# Interface swaps in a nanobody against a DnaA N-terminal domain-containing protein

The target, a DnaA N-terminal domain-containing protein from Calidifontibacillus erzurumensis: MEKTNAKKAGTCVLYSIQKGAIDSKELQQLWTKVQNHLENQLSKQSYETWVKPTELLEINHFKRETIIAVPNEFAQDWLQSRYTKIFKEALYNVTNCCFRVIFVERKEAES

The starting nanobody (VHH): EVQLVESGGGVVQPGGSLRLSCVASRIAIDELLMAWYRQTPGNQRDWLATIFYSGRKGYADSVKGRFTVSRDNAKNTVYLQMNSLRPEDTALYYCRDLKYNYWGQGTLVTVSS

Folding the sequences together gives this model.
């Protein structure tokens, strides 16, 4: 995996968002861009099943973390095992930053 | 190993108030994404509130306006201030970390006339 560390270049575009305090509208706008990126890379079925139901709960520039809500425990397990890399790549494409991607089931609904 | 310990539960009359505490050990509370849940017998745990890294807060509709979540990093503690309590708020209350999925053991709140 030696070739991937060359992505240290560029200023993270979230600096301007962090200066202005991030709010729900800015989170939603950012997440829409990430979801649109993924929609262009996935089959319609995969996008609608795994990406469309997600919500960005938190993005932290200093921790380099994103917290993404998913609808249930099955989705959490699936996304963690299969979609972590593609979400990281989509976030990099939108923000110019490498983020850890953490999927959470915020509401512990009937699974 | 990380531990979350709730306290502050008890018996209170309808309309009363309680403040629950959740103390974290072996990890700084600002590394966690803390939430409160409650559970009645025979039911699933219900999400109540989350406090995010920024201090932004989210609440379930059933408690919005009555409950307030807060965090004190110096005391490594998250709080749930519960006001205008109702008999249906009677439950076992848990704190949970959404990031690593740690759970506390729970503290019992009973609201009875």
């Amino acid at each position: 995996m030696e070739k991937t560390n060359a992505k240290k270049a560029g200023t993270c575009v979230l600096y301007s968002i962090q200066k202005g305090a991030i709010d729900s509208k800015e989170l939603q706008q950012l997440w829409t861009k990430v979801q649109n990126h993924l929609e262009n890379q996935l089959s319609k079925q995969s996008y609608e099943t795994w990406v469309k139901p997600t919500e960005l709960l938190e993005i932290n520039h200093f921790k380099r973390e994103t917290i993404i809500a998913v609808p249930n425990e099955f989705a959490q397990d699936w996304l963690q095992s299969r979609y972590t890399k593609i979400f990281k790549e989509a976030l990099y494409n939108v923000t110019n930053c490498c983020f850890r991607v953490i999927f959470v089931e915020r509401k512990e609904a009937e699974s | 190993e990380v531990q979350l310990v709730e306290s502050g539960g008890g018996v209170v009359q309808p309309g009363g108030s309680l403040r629950l505490s959740c103390v974290a050990s072996r990890i700084a509370i600002d590394e966690l994404l803390m939430a409160w849940y409650r559970q009645t017998p025979g039911n699933q745990r219900d999400w109540l509130a989350t406090i995010f890294y920024s201090g932004r807060k989210g609440y379930a509709d059933s408690v919005k306006g009555r409950f307030t979540v807060s965090r004190d990093n110096a005391k490594n503690t998250v709080y749930l201030q519960m006001n205008s309590l109702r008999p249906e708020d009677t439950a076992l209350y848990y704190c949970r970390d959404l990031k690593y999925n740690y759970w506390g053991q729970g503290t019992l709140v009973t609201v009875s006339s």

The site considered here comprised target strand residues Leu57, Glu58, Asn60, Glu65, Ile67, Ile102 and Val104, helix residues Glu73, Gln76, Asp77 and Lys107 to Ala109, and loop residues Lys63, Glu110 and Ser111. Every structure and binding outcome below came from computation rather than experiment.

Numbering is sequential along each chain and follows no antibody scheme. All swaps were made in the binder, each on the best design so far, called the current lead. The first lead was the starting nanobody, which could not be placed reliably on the target.

Trial 1. Glu31→Pro/Tyr53→Ser, in CDR1 and CDR2, weakened predicted binding. The pair removed a negative charge and an aromatic ring, but neither design had a dependable pose, so no contact explained the result.

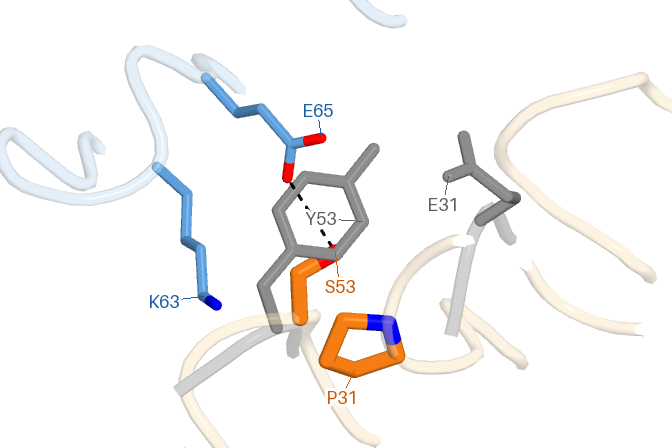
Glu31→Pro/Tyr53→Ser near target Lys63 and Glu65, with the old binder overlaid on the new pose, old side chains in gray, new ones in orange and target residues in blue. These views use one predicted model apiece and draw its polar contacts as dashes; the text follows the consensus of the predictions, so the two can differ.

Trial 2. Phe52→Tyr, in CDR2, was expected to give a weaker binder. The swap added only a hydroxyl to the ring, and with both poses uncertain, what that group met was unknown.

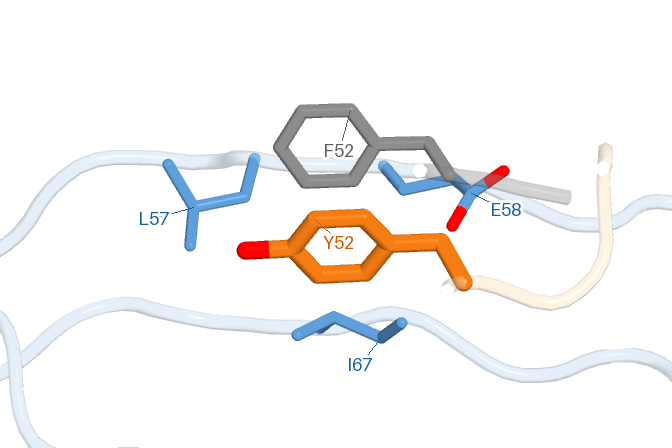
Phe52→Tyr beside target Leu57, Glu58 and Ile67.

Trial 3. Arg96→Glu/Leu98→Val, both in CDR3, was predicted to destabilize the complex. One swap reversed a charge and the other shortened a hydrophobic side chain. Their effects could not be separated, and the placement remained unclear.

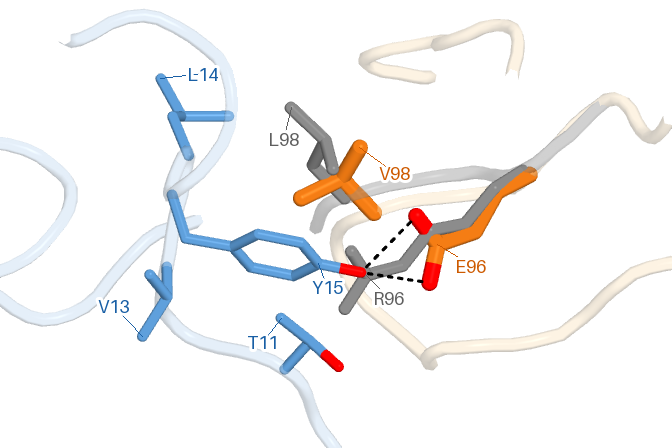
Arg96→Glu/Leu98→Val overlaid in the new pose, with target Thr11, Val13, Leu14 and Tyr15.

Trial 4. With Thr50→Ala in CDR2, predicted binding was weaker. Alanine lacks threonine's hydroxyl and cannot make side-chain hydrogen bonds, although neither model was reliable enough to identify a lost partner.

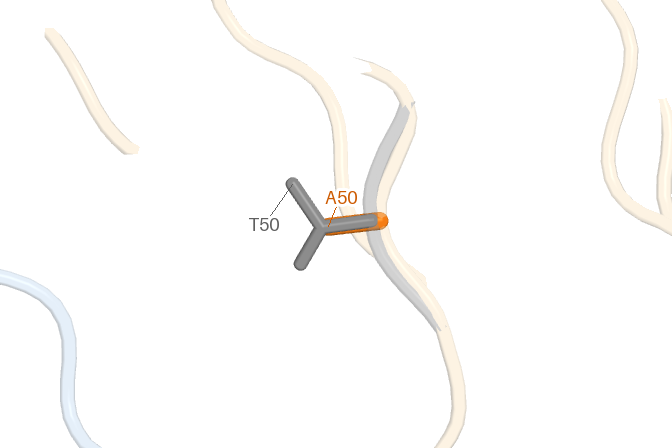
Thr50→Ala overlaid in the new pose, with no target residue near enough to draw.

Trial 5. Glu31→Gln, in CDR1, gave weaker predicted binding. Glutamine keeps roughly the shape of glutamate but drops the charge, which suggested that an acid was useful here. No trustworthy pose was available to support that inference.

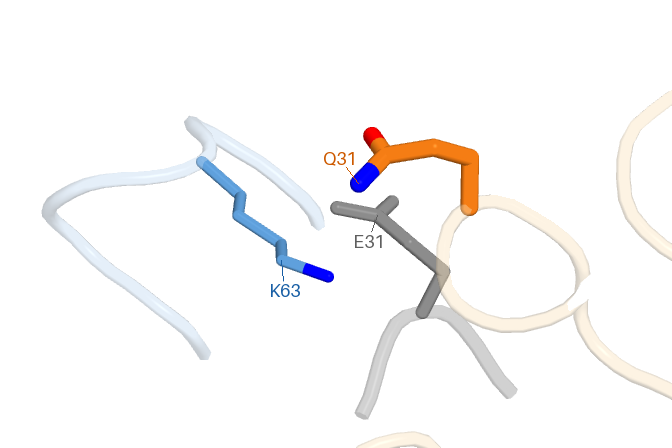
Glu31→Gln near target Lys63.

Trial 6. Leu33→Trp/Phe52→Arg, in CDR1 and CDR2, was expected to make a weaker binder. It added bulk at one hydrophobic position and charge at another. The binding geometry stayed unresolved, leaving the cause open.

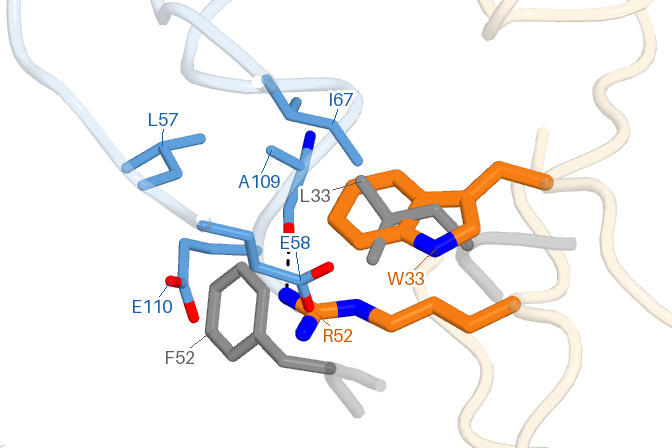
Leu33→Trp/Phe52→Arg with target Leu57, Glu58, Ile67, Ala109 and Glu110.

Trial 7. The CDR3 swap Lys99→Tyr was predicted to destabilize the complex. A flexible, positive side chain became a neutral aromatic one, but there were no credible contacts to compare.

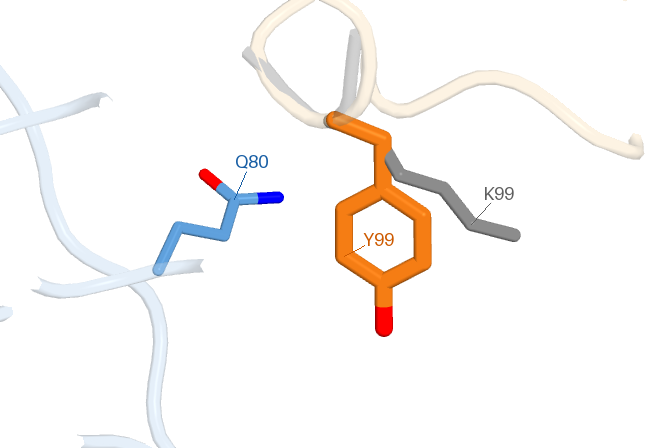
Lys99→Tyr overlaid in the new pose, near target Gln80.

Trial 8. After Tyr53→Arg in CDR2, predicted binding was weaker. Both designs that lacked this tyrosine had now fared worse, hinting that its ring mattered, though neither had a settled pose and the earlier one carried a second swap.

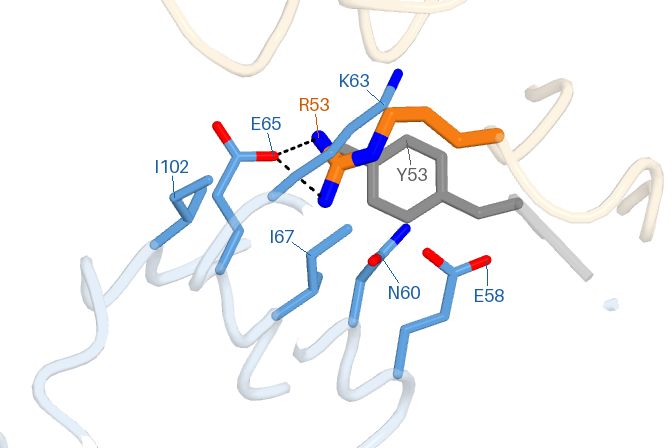
Tyr53→Arg among target Glu58, Asn60, Lys63, Glu65, Ile67 and Ile102.

Trial 9. Arg56→Pro/Leu98→His, in CDR2 and CDR3, was expected to yield a weaker binder. Proline restricts the backbone and histidine is more polar than leucine. The uncertain models could not show whether either property was responsible.

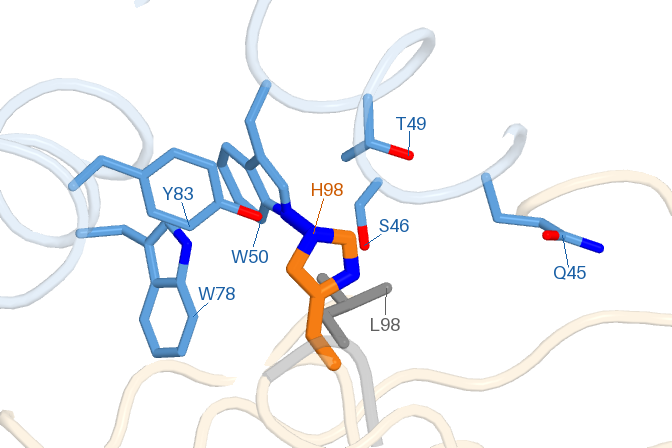
Leu98→His overlaid in the new pose, with target Gln45, Ser46, Thr49, Trp50, Trp78 and Tyr83.

Trial 10. Leu98→Pro, in CDR3, weakened predicted binding. Losing leucine's long hydrophobic side chain was a possible cause, shared with the valine and histidine variants, but no firm pose backed this up. The starting nanobody remained the current lead.

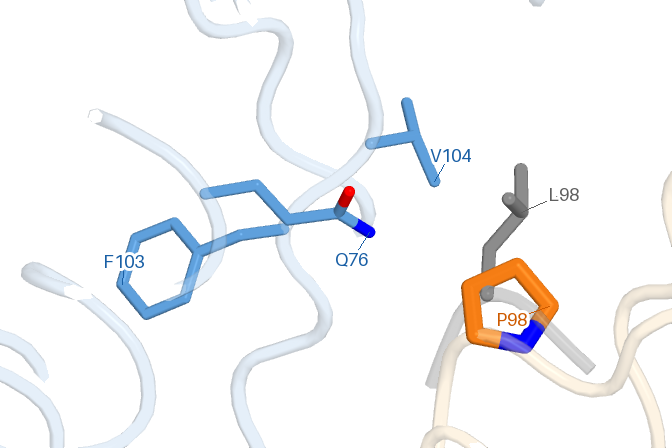
Leu98→Pro overlaid in the new pose, with target Gln76, Phe103 and Val104.

Trial 11. Asn101→Lys, in CDR3, strengthened predicted binding. The nanobody now took a well-defined position, in which Lys101 hydrogen-bonded to target Gln80. Lysine reaches farther than asparagine, and its positive charge plausibly suited this acid-rich face of the target. The swap was carried forward in the current lead.

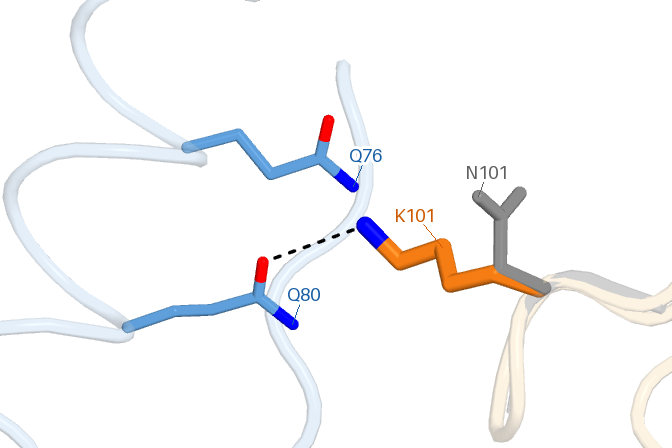
Asn101→Lys overlaid in the new pose, near target Gln76 and Gln80.

Trial 12. Ser54→Lys/Tyr100→Trp, in CDR2 and CDR3, was predicted to destabilize the complex. In the current lead, Ser54 hydrogen-bonded to target Glu58 through both backbone and side chain, while binder Tyr100 only grazed target Arg100. The variant could not be placed reliably. Lysine near a glutamate looks attractive, but it may have been too long to replace serine's close-range bonding. The tryptophan could also have contributed.

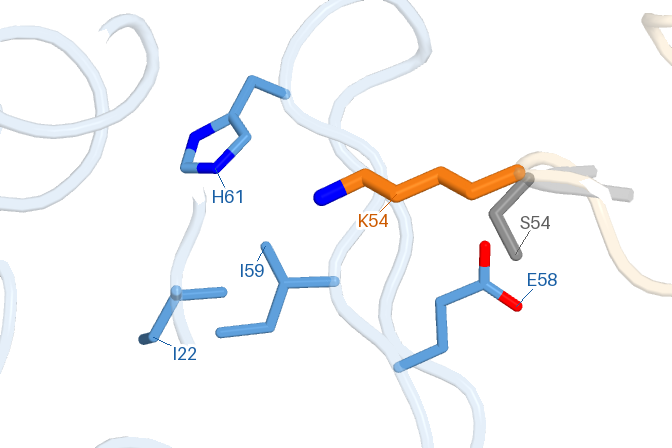
Ser54→Lys with target Ile22, Glu58, Ile59 and His61.

Trial 13. With Lys99→Glu in CDR3, predicted binding was far weaker. Lys99 had formed a salt bridge with target Glu65 and rested against both that residue and Ile102, although it also lay near the positive target Arg100. The variant lost its defined pose. Any attraction to the arginine was probably outweighed by turning the salt bridge into a repulsion, a reading consistent with the earlier loss when tyrosine removed the charge.

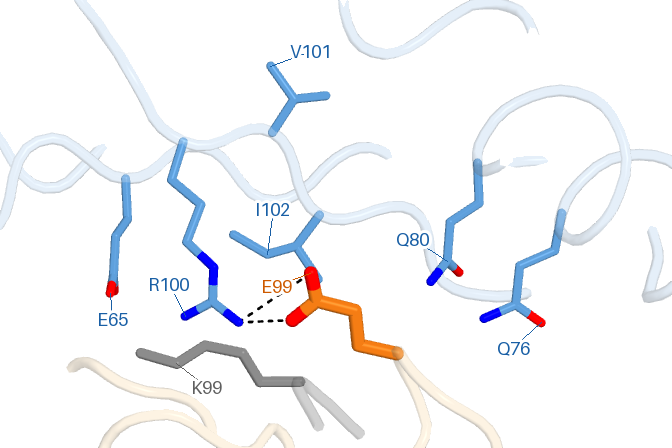
Lys99→Glu with target Glu65, Gln76, Gln80, Arg100, Val101 and Ile102.

Trial 14. Ser54→Asn/Leu98→Asn, in CDR2 and CDR3, was expected to give a much weaker binder. Ser54 had bonded to target Glu58, and Leu98 had lain against target Val104 and Glu108. No dependable pose survived the change. Asparagine might have disturbed the hydrogen-bond geometry at the first position, the nonpolar packing at the second, or both.

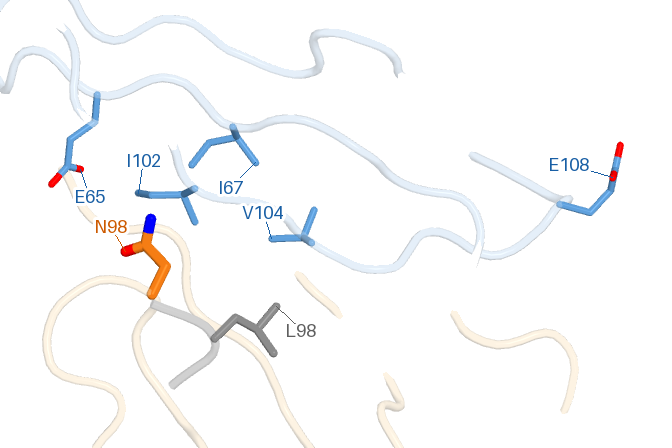
Leu98→Asn with target Glu65, Ile67, Ile102, Val104 and Glu108.

Trial 15. Thr50→Ser, in CDR2, was expected to give a much stronger binder. Both residues hydrogen-bonded to the backbone of target Glu108, and elsewhere binder Lys99 stopped packing against target Glu65, so the contacts did not explain the large gain. Since alanine had fared worse in the starting design, one inference was that the position favored a hydroxyl without threonine's extra methyl group. Ser50 joined Lys101 in the current lead.

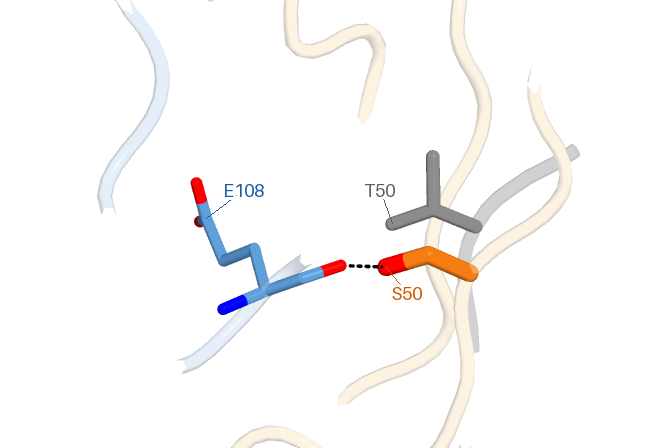
Thr50→Ser beside target Glu108.

Trial 16. The CDR2 swap Phe52→His was predicted to destabilize the complex severely. Phe52 had nestled among target Leu57, Glu58, Ile67, Val104, Glu108 and Ala109, whereas the histidine variant had no clear placement. The smaller, more polar ring was probably a poor match for the hydrophobic side chains in this patch.

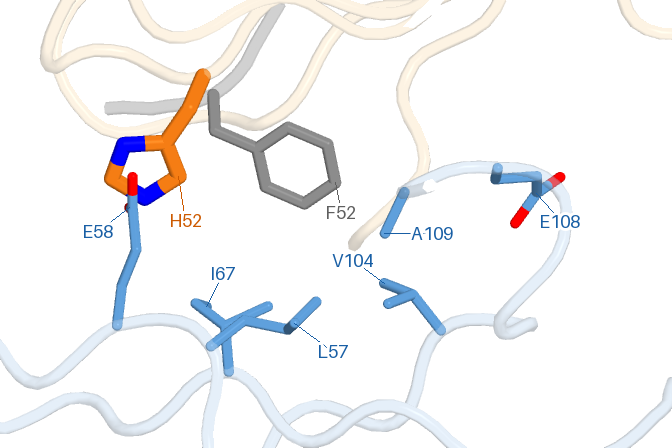
Phe52→His overlaid on the earlier pose, with target Leu57, Glu58, Ile67, Val104, Glu108 and Ala109.

Trial 17. Phe52→Arg, at the same CDR2 position, made predicted binding far weaker. The ring's broad packing gave way to an uncertain pose. Although target Glu58 and Glu108 offered opposite charges, they apparently could not compensate for putting arginine against Leu57, Ile67 and Val104.

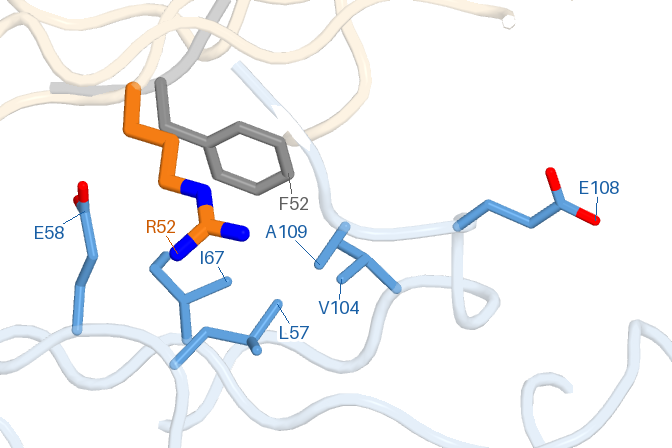
Phe52→Arg among target Leu57, Glu58, Ile67, Val104, Glu108 and Ala109.

Trial 18. With Phe52→Leu/Lys57→Thr, both in CDR2, predicted binding was much weaker. Of phenylalanine's target partners, Leu52 kept only Glu58. Binder Lys57 had merely brushed target Ser111, and Thr57 made similarly light contact with Glu110 and Ser111. Binder Arg56 moved its hydrogen bond from the backbone of target Ala109 to that of Leu57, and binder Lys64 lost its bond to the backbone of target Ser111. The lost packing suggested that position 52 needed the ring's shape as well as its hydrophobicity, although Thr57 may have shared the blame.

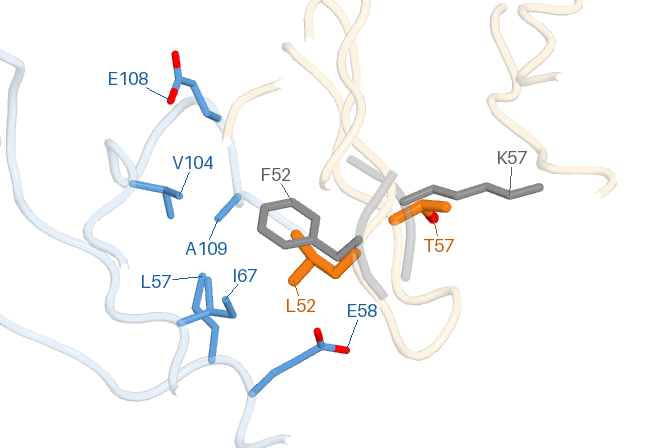
Phe52→Leu/Lys57→Thr with target Leu57, Glu58, Ile67, Val104, Glu108 and Ala109.

Trial 19. Glu31→Asp/Arg96→Lys, in CDR1 and CDR3, was predicted to stabilize the complex. Asp31 preserved the salt bridge that Glu31 had made with target Lys63. Arg96 had lacked a consistent partner, but Lys96 paired with target Glu108. Binder Lys101 also gained a salt bridge with target Asp77, and binder Lys99 no longer sat close to target Arg100. Both swaps conserved charge, so better placement of charges was the likely benefit, though neither could be credited alone. Both were kept.

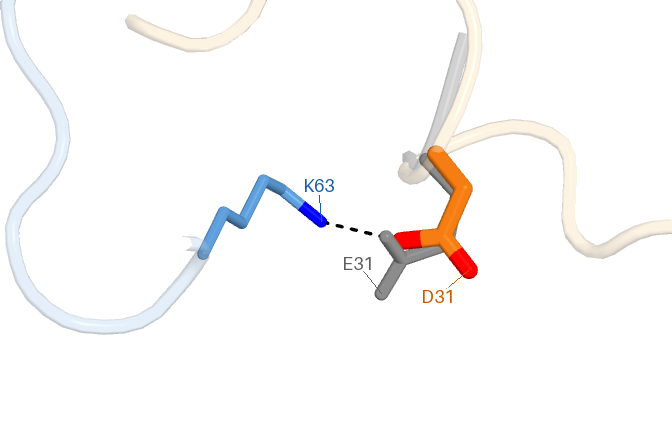
Glu31→Asp beside target Lys63.

The best design carried Glu31→Asp/Thr50→Ser/Arg96→Lys/Asn101→Lys. It had a confidently modelled interface and was expected to be a far stronger binder than the starting nanobody.

Its sequence: EVQLVESGGGVVQPGGSLRLSCVASRIAIDDLLMAWYRQTPGNQRDWLASIFYSGRKGYADSVKGRFTVSRDNAKNTVYLQMNSLRPEDTALYYCKDLKYKYWGQGTLVTVSS

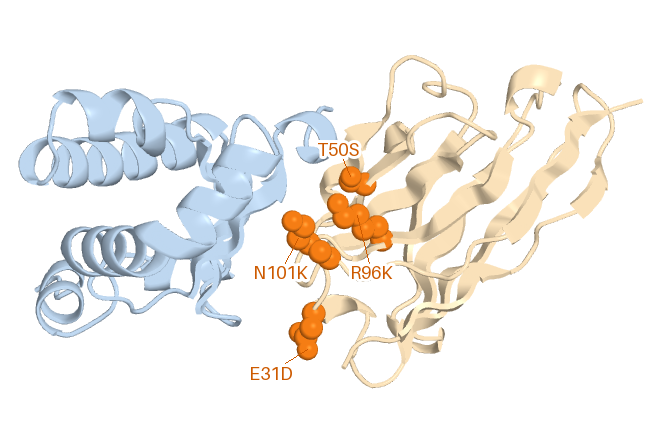
The whole final complex, with the target in pale blue, the binder in pale orange and side chains that differ from the start as orange spheres.

For this target, the predictions favored a hydrophobic center built on binder Phe52, which in the final complex contacted target Leu57, Ile67, Val104, Glu108 and Ala109. Binder Leu33 and Tyr53 also covered target Ile67, while Leu98 and framework Trp47 lay against target Glu108.

Around that center, they favored small hydroxyl side chains: Ser50 for the backbone of target Glu108, and Ser54 for target Glu58. Binder Arg56, Tyr59 and Lys64 added hydrogen bonds along the target backbone from Ala109 to Ser111. The preferred charges were an acid at binder position 31 for target Lys63, and lysines at 96, 99 and 101 for target Glu108, Glu65 and the Glu73 and Asp77 pair, respectively.

The predictions argued against replacing Phe52, even with another aromatic ring, and against removing the hydroxyl at 50 or the charges at 31 and 99. Swaps at Tyr53, Ser54 and Leu98 also fared poorly, though much of that evidence came from paired swaps or uncertain poses. Once a pose was established, the predicted gains came from conservative swaps that kept a side chain's chemistry and adjusted its size.